# Designing a minibinder for the strand edges of an ABC transporter ATPase

A site built largely from β-strands poses two chemical problems at once. Its exposed backbone needs hydrogen-bond partners in a suitable register, while its mixed hydrophobic and charged side chains need complementary neighbours. The target here is the ATPase component of an ABC-type multidrug transport system from Dictyoglomus thermophilum, possibly a single domain of it.

Target sequence: MGGERNLYTRLSAIENLEYFADLYGVPYKNRKEKIKELLEIVGLPSNRLKDKVETYSKGMKQKLQIARGLINDPEIIFLDEPTIGLDPIGAREIRNIIKRLKNMKKPLFLRVITCRK

Starting binder: SEKAIALRIISRPREELKQKKGGIVIEISSKEKRALMREFRAARKSDSPESRAIRELMKKMSFVRNPNV

The predicted pose of the binder on its target:
Amino acid sequence: MGGERNLYTRLSAIENLEYFADLYGVPYKNRKEKIKELLEIVGLPSNRLKDKVETYSKGMKQKLQIARGLINDPEIIFLDEPTIGLDPIGAREIRNIIKRLKNMKKPLFLRVITCRK
Amino acid sequence: SEKAIALRIISRPREELKQKKGGIVIEISSKEKRALMREFRAARKSDSPESRAIRELMKKMSFVRNPNV
Repeated sequence: MGGERNLYTRLSAIENLEYFADLYGVPYKNRKEKIKELLEIVGLPSNRLKDKVETYSKGMKQKLQIARGLINDPEIIFLDEPTIGLDPIGAREIRNIIKRLKNMKKPLFLRVITCRK
Repeated sequence: SEKAIALRIISRPREELKQKKGGIVIEISSKEKRALMREFRAARKSDSPESRAIRELMKKMSFVRNPNV
């Protein structure tokens, strides 16, 4: 099942998502764009995307796990107690991401549909 | 519907189906996770219509473990 795997802490966020995209057979077409959109959706700062995950805060690691959980476009994503272990600021950031995910159309699906021409 | 099956397994009201938003995001407790895993294991052993529906849910879902626990 997607989401049981650990992050590769010696790889960056981008490298982790590329690895899992390969693992789950995500098509190469538009993959880079999909990864960048996922990282933006979960609020990872663009200037941290090439840093090794081992340098990430607990909140940043949780953001990346959420992005990984979305890489194969699931219809349902279960978050297993997603704020446990975070300080109040980090927990609020994760809850804001969850709210955003609940309210948005699947932009990756929508973009693929609208780019058919 | 895979969404209805998931909500039934974790004993949540069907009202969570009414929102016409993107994919469903559900925060689960340890008890709810254990219920899902128990049903998923049972579904692998059966060919009933419900077990087949649960197996289809399993293909379309993702668990996000908390990396800090």

All structures and binding effects described here are computed predictions, not measurements.

The 69-residue binder initially pairs its first strand (around residues 24–28) and its second (61–64) with the target segment E75–E81. Each mutant is compared with the template, the best design up to that point.

## 1. G22W

G22W, in the loop before the first strand, ranks lower and is dropped. The glycine only grazes target M104, K105 and K106, and the tryptophan merely brushes M104. Despite new packing elsewhere, the replacement may cost loop flexibility without burying the large ring.

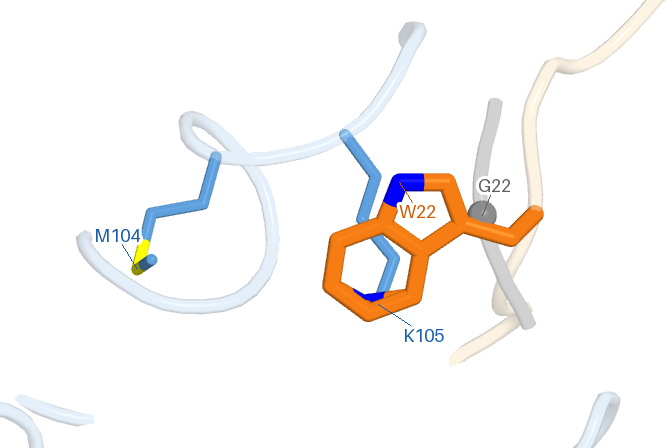
G22W near target M104 and K105, with the old binder overlaid on the new pose, the old residue gray, the new one orange and target residues blue. In every panel, a dashed line is a polar contact in that particular model; only those that persist from model to model count as bonds in the text.

## 2. I24K

The first-strand replacement I24K is predicted to be deleterious, so the template stays. Isoleucine pairs with the backbone of target E75 and I77 and rests against I76. Lysine keeps the I77 pairing but otherwise turns to target L108–R111. Binder E27 also loses its salt bridge to target K102, and the new contacts apparently fail to compensate.

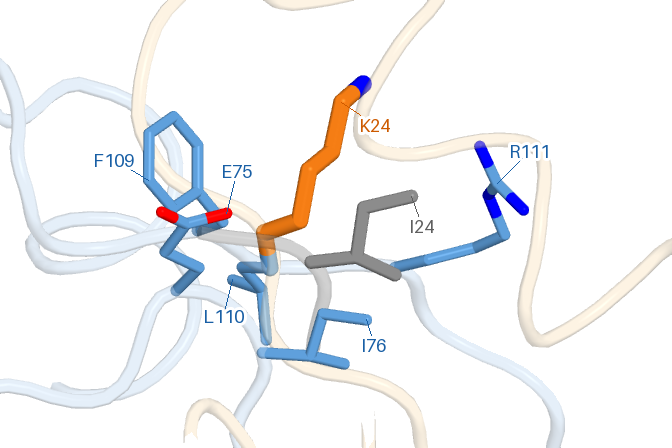
I24K with target E75, I76, F109, L110 and R111.

## 3. A6G, R14M and E50R

This mutant, with A6G and R14M in the first helix and E50R in the third, ranks lower and is discarded. None of the original residues has a steady target contact, and afterwards only M14 skims target L110. The contacts do not explain the loss, although glycine may weaken the helix.

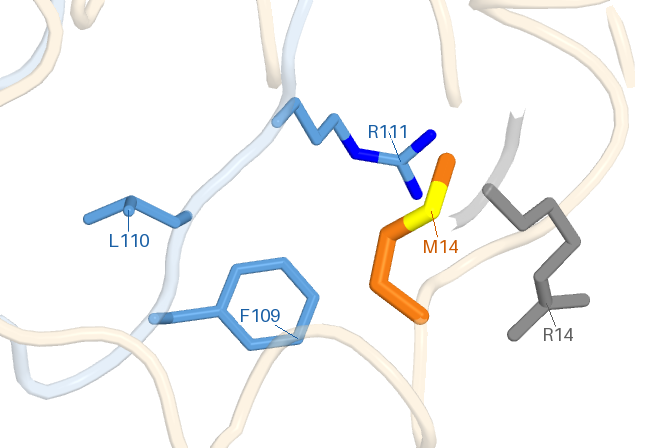
R14M near target F109, L110 and R111, with the old binder overlaid on the new pose.

## 4. R12Y

R12Y is predicted to be neutral and is not adopted. Neither residue at this first-helix position holds a target contact. Binder I9 gains packing against target F78, with no evident benefit.

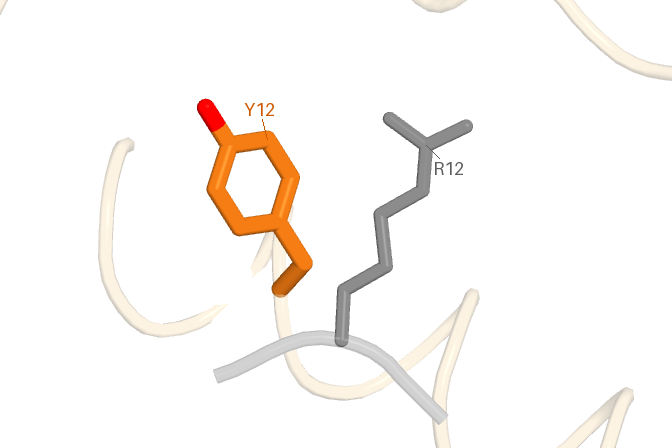
R12Y, with the old binder overlaid on the new pose and no target residue close enough to draw.

## 5. I26M

With I26M the ranking is essentially unchanged, and the template stays. Both first-strand residues pair with the backbone of target I77 and L79 and lie against F78, suggesting that either hydrophobic shape serves in this pose.

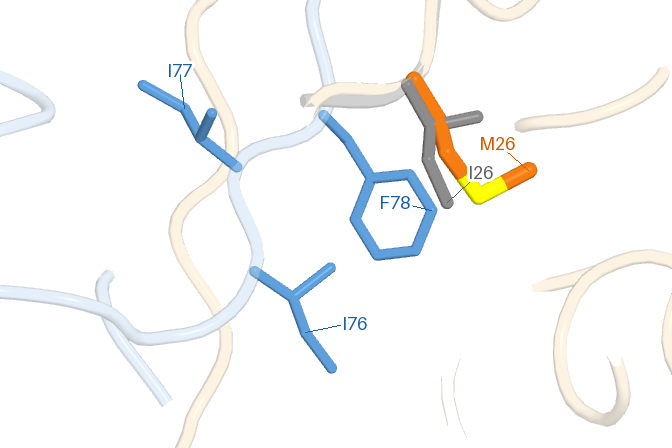
I26M with target I76, I77 and F78.

## 6. M37A and V64E

Together, M37A and V64E rank far lower and are rejected. In the template, second-helix M37 touches target M1, while second-strand V64 nestles among target Q65, I66, I77 and L79. The mutant cannot be placed reliably on the target. Burying a carboxylate in that largely nonpolar pocket is a plausible cause, but the two replacements are not separated.

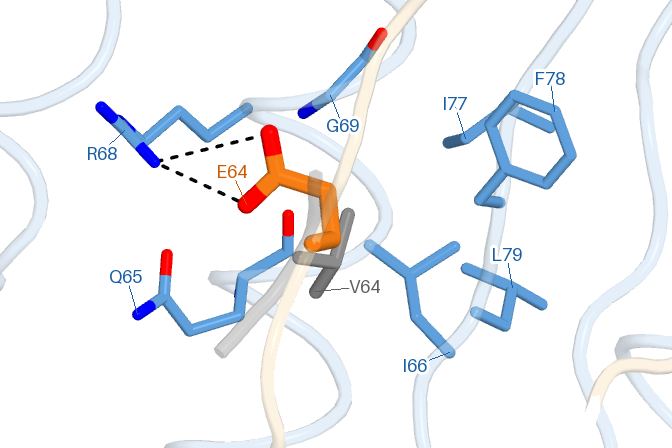
V64E with target Q65, I66, R68, G69, I77, F78 and L79.

## 7. E16M

E16M ranks higher and enters the template. Neither residue at this first-helix position contacts the target steadily. Binder I9 gains contact with target F78, but it does so in the neutral R12Y and I26M mutants too, so the contacts leave the gain unexplained.

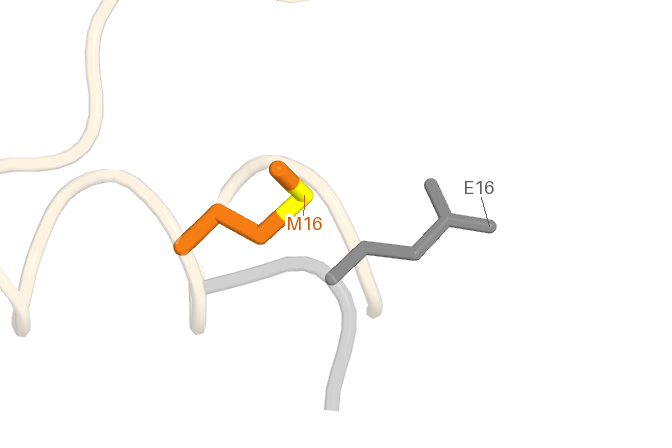
E16M, with the old binder overlaid on the new pose and no target residue close enough to draw.

## 8. M58I and N68Q

The pair M58I and N68Q is predicted to be beneficial, and both are carried forward. In the third helix, I58 gives up methionine's contact with target M1. In the C-terminal loop, the longer Q68 leaves target K58 for I84 and G85. Nearby, binder N66 trades its hydrogen bonds to target E81 and I84 for backbone pairing with D80. This rearrangement may help, though neither replacement can take sole credit.

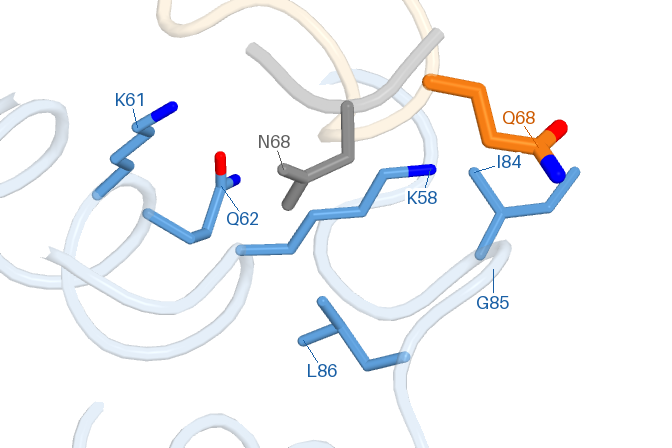
N68Q with target K58, K61, Q62, I84, G85 and L86.

## 9. I24E, E27D and Q68N

Combining I24E, E27D and Q68N gives a mutant that ranks lower and is not kept. The pose shifts, with binder E24 pairing with target L110 and V112 instead of E75 and I77. Binder D27 reaches target T114 and R116, giving up glutamate's salt bridges to R95 and K102, while N68 returns to target K58. The first helix loses packing on target E75, I76 and F78, which may outweigh the new strand contacts.

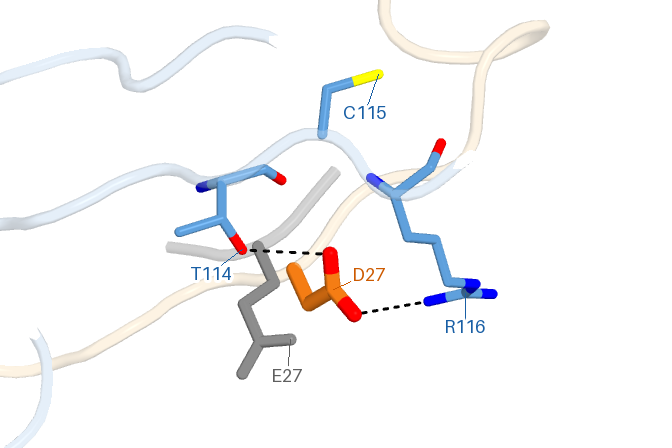
E27D with target T114, C115 and R116, with the old binder overlaid on the new pose.

## 10. V25Y, E27D and V64W

V25Y, E27D and V64W are jointly predicted to be strongly deleterious, and the template stays. No dependable pose emerges. Both binder valines ordinarily lie against target I77 and L79, so large aromatic rings may overcrowd the interface. Shortening binder E27 could also disturb its salt bridges.

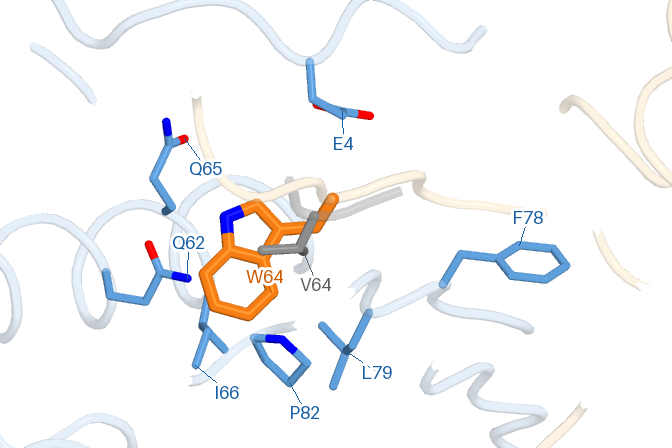
V64W with target E4, Q62, Q65, I66, F78, L79 and P82.

## 11. P13L, I24E and Q68N

The mutant carrying P13L, I24E and Q68N ranks higher and becomes the template. The pose shifts as binder E24 pairs with the backbone of target V112, leaving E75 and I77. In the first helix, L13 keeps proline's contact with target I76 and also reaches I113. Binder N68 leaves target I84 and G85 to regain its hydrogen bond to the K58 backbone.

Mutant 9 shares I24E and Q68N, so the difference lies in adding L13, retaining E27, or both. Leucine plausibly supports the shifted pose by bridging two target strands.

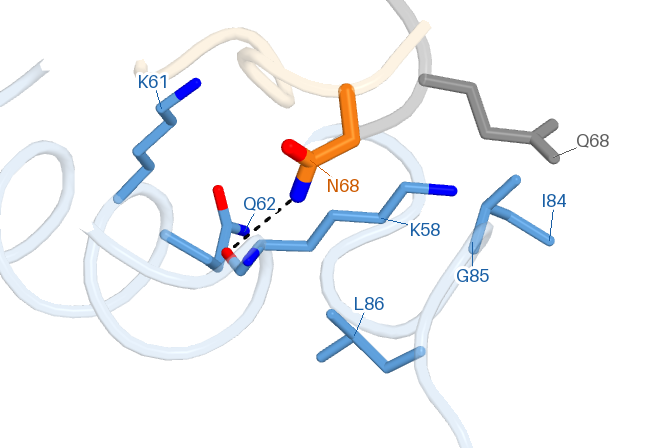
Q68N with target K58, K61, Q62, I84, G85 and L86.

## 12. K33W and R65Y

K33W with R65Y ranks lower and is set aside. In the second helix, W33 still lies against target F78 and D80 but loses lysine's D80 salt bridge and C115 contact. In the C-terminal loop, Y65 exchanges arginine's contacts with target E4 and N6 for M1 and D80. Removing positive charges beside an acidic surface probably hurts, though each replacement's share is unknown.

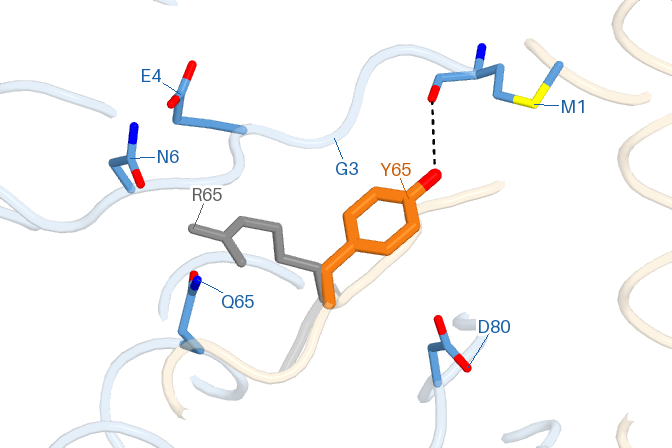
R65Y with target M1, G3, E4, N6, Q65 and D80.

## 13. G22I, V64Y and N66S

A strongly deleterious effect is predicted for G22I, V64Y and N66S together, and none is kept. Binder I22 settles against target K105 and K106, whereas glycine only skims F109–R111. Binder Y64 loses valine's packing on target I77 and its backbone pairing with D80. Binder S66 bonds to target Q62 instead of the E81 and I84 backbone. An oversized ring may displace the strand's end and the following loop, but its effect is not isolated.

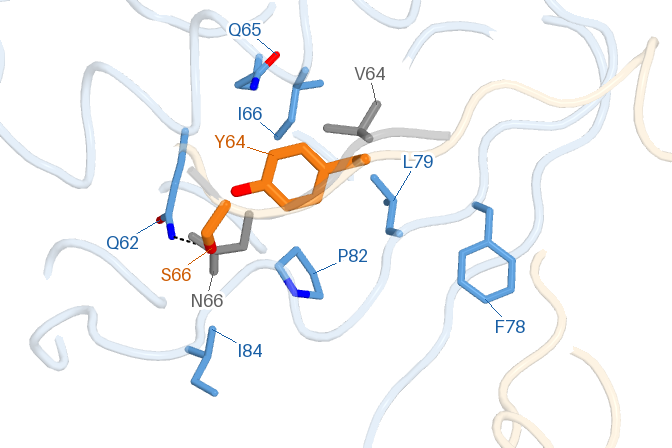
V64Y and N66S with target Q62, Q65, I66, F78, L79, P82 and I84.

## 14. S62R and N68D

The template holds against S62R plus N68D, which ranks lower. Second-strand R62 preserves the backbone pairing and reaches target Y24, but loses serine's hydrogen bond to the G69 backbone. Binder D68 swaps a hydrogen bond to the backbone of target K58 for a salt bridge. The lost bonds may be worth more than the new contacts.

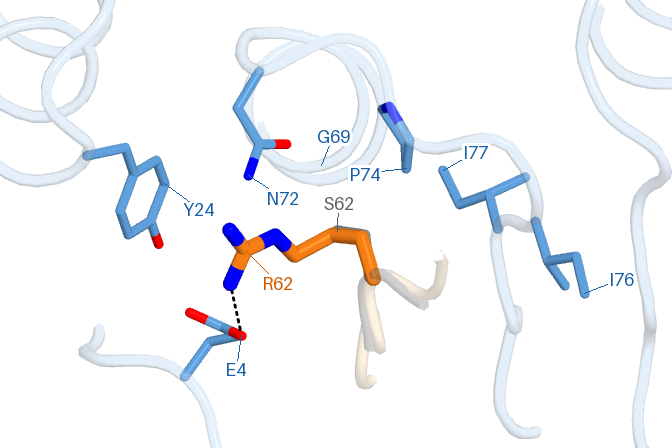
S62R with target E4, Y24, G69, N72, P74, I76 and I77.

## 15. E24I

On its own, the reversion E24I ranks far lower, so glutamate stays. The pose shifts back: binder I24 leaves target V112 for E75–I77, and binder K33 and M37 lose contact with target F78. Glutamate's only steady contact is through its backbone, so it may act by disfavouring the earlier pose, in which isoleucine rests against target I76.

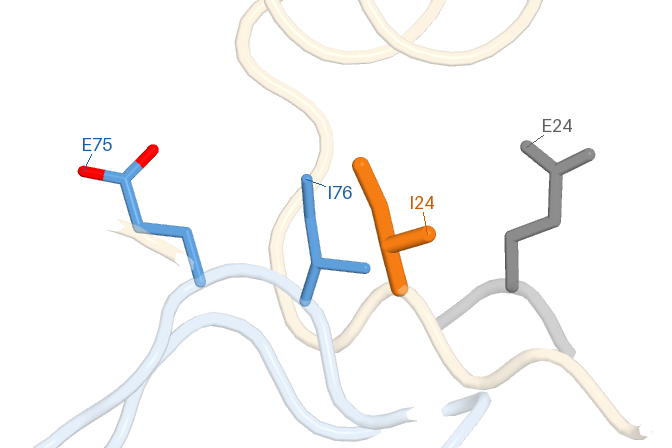
E24I with target E75 and I76, with the old binder overlaid on the new pose.

## 16. E24I and N66Q

Paired with N66Q, E24I is predicted to be deleterious, and neither is adopted. Here binder I24 loses the pairing with target V112 and finds no steady partner. Binder Q66 touches target I84 but lacks asparagine's bonds to the E81 and I84 backbone, and binder N68 releases target K58. The contacts do not explain why the drop is smaller than for E24I alone.

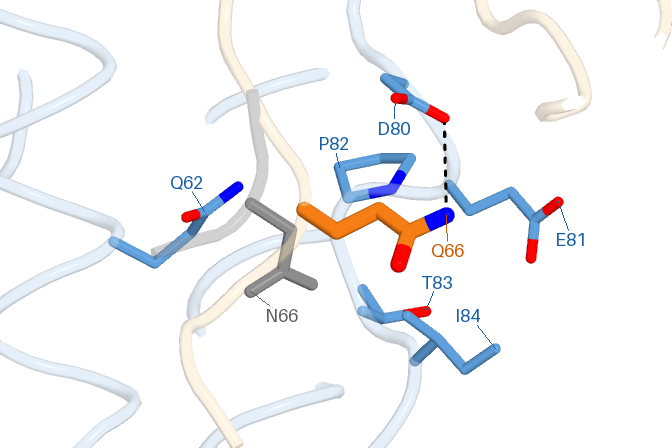
N66Q with target Q62, D80, E81, P82, T83 and I84.

## 17. R44K, L57V and N68E

R44K, L57V and N68E together rank about level with the template, which is retained. Binder helix positions 44 and 57 have at most glancing contacts before and after. Binder E68 trades the hydrogen bond to the backbone of target K58 for a salt bridge. Tolerance of that trade here hints that S62R is the costlier replacement in mutant 14, though aspartate and glutamate need not behave alike.

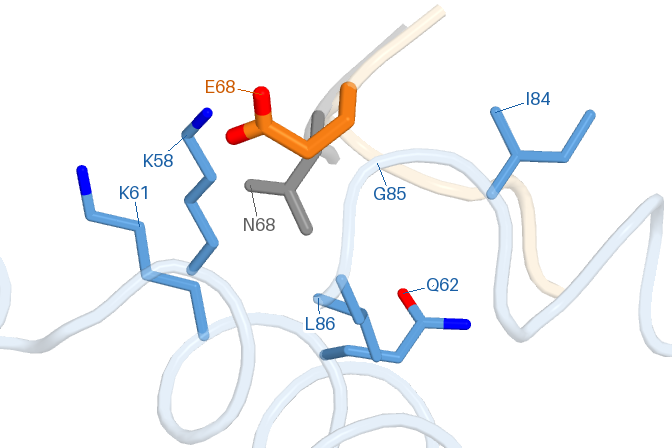
N68E with target K58, K61, Q62, I84, G85 and L86.

## What the target wants from a binder

The best design is mutant 11, which ranks far higher than the start and has a confidently predicted interface. It carries P13L, E16M, I24E and M58I, with N68 restored.

Final binder: SEKAIALRIISRLREMLKQKKGGEVIEISSKEKRALMREFRAARKSDSPESRAIRELIKKMSFVRNPNV

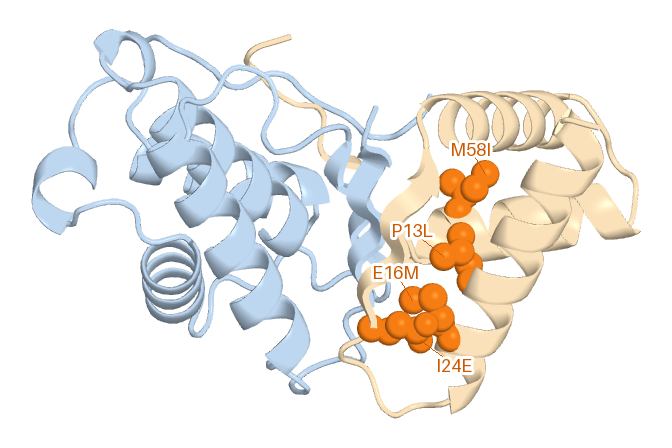
The final complex, with the target pale blue, the binder pale orange and side chains that differ from the start as orange spheres.

The predictions favor pairing the binder's first strand with target V112–R116 and its second with target I76–D80. In this setting, glutamate is strongly preferred to isoleucine at binder position 24, although it does not guarantee a gain in every combination. Hydrophobic binder residues L13, I28, M37, M61 and F63 cover the patch formed by target I76, F78 and I113, and binder M16 now lies against target R111.

Around that core, the favored design places binder E27 opposite target R116, K33 opposite target D80, and R65 beside target E4 and N6. It keeps a compact hydrophobic residue at binder position 64 and short hydrogen-bonding side chains at 62 and 66. Position 68 appears more tolerant.

The predictions argue against tryptophan at binder position 22 and, in the starting design, lysine at 24. On evidence from combined replacements only, they also discourage charge or aromatic bulk at 64, longer side chains at 62 and 66, and aromatics in place of K33 and R65.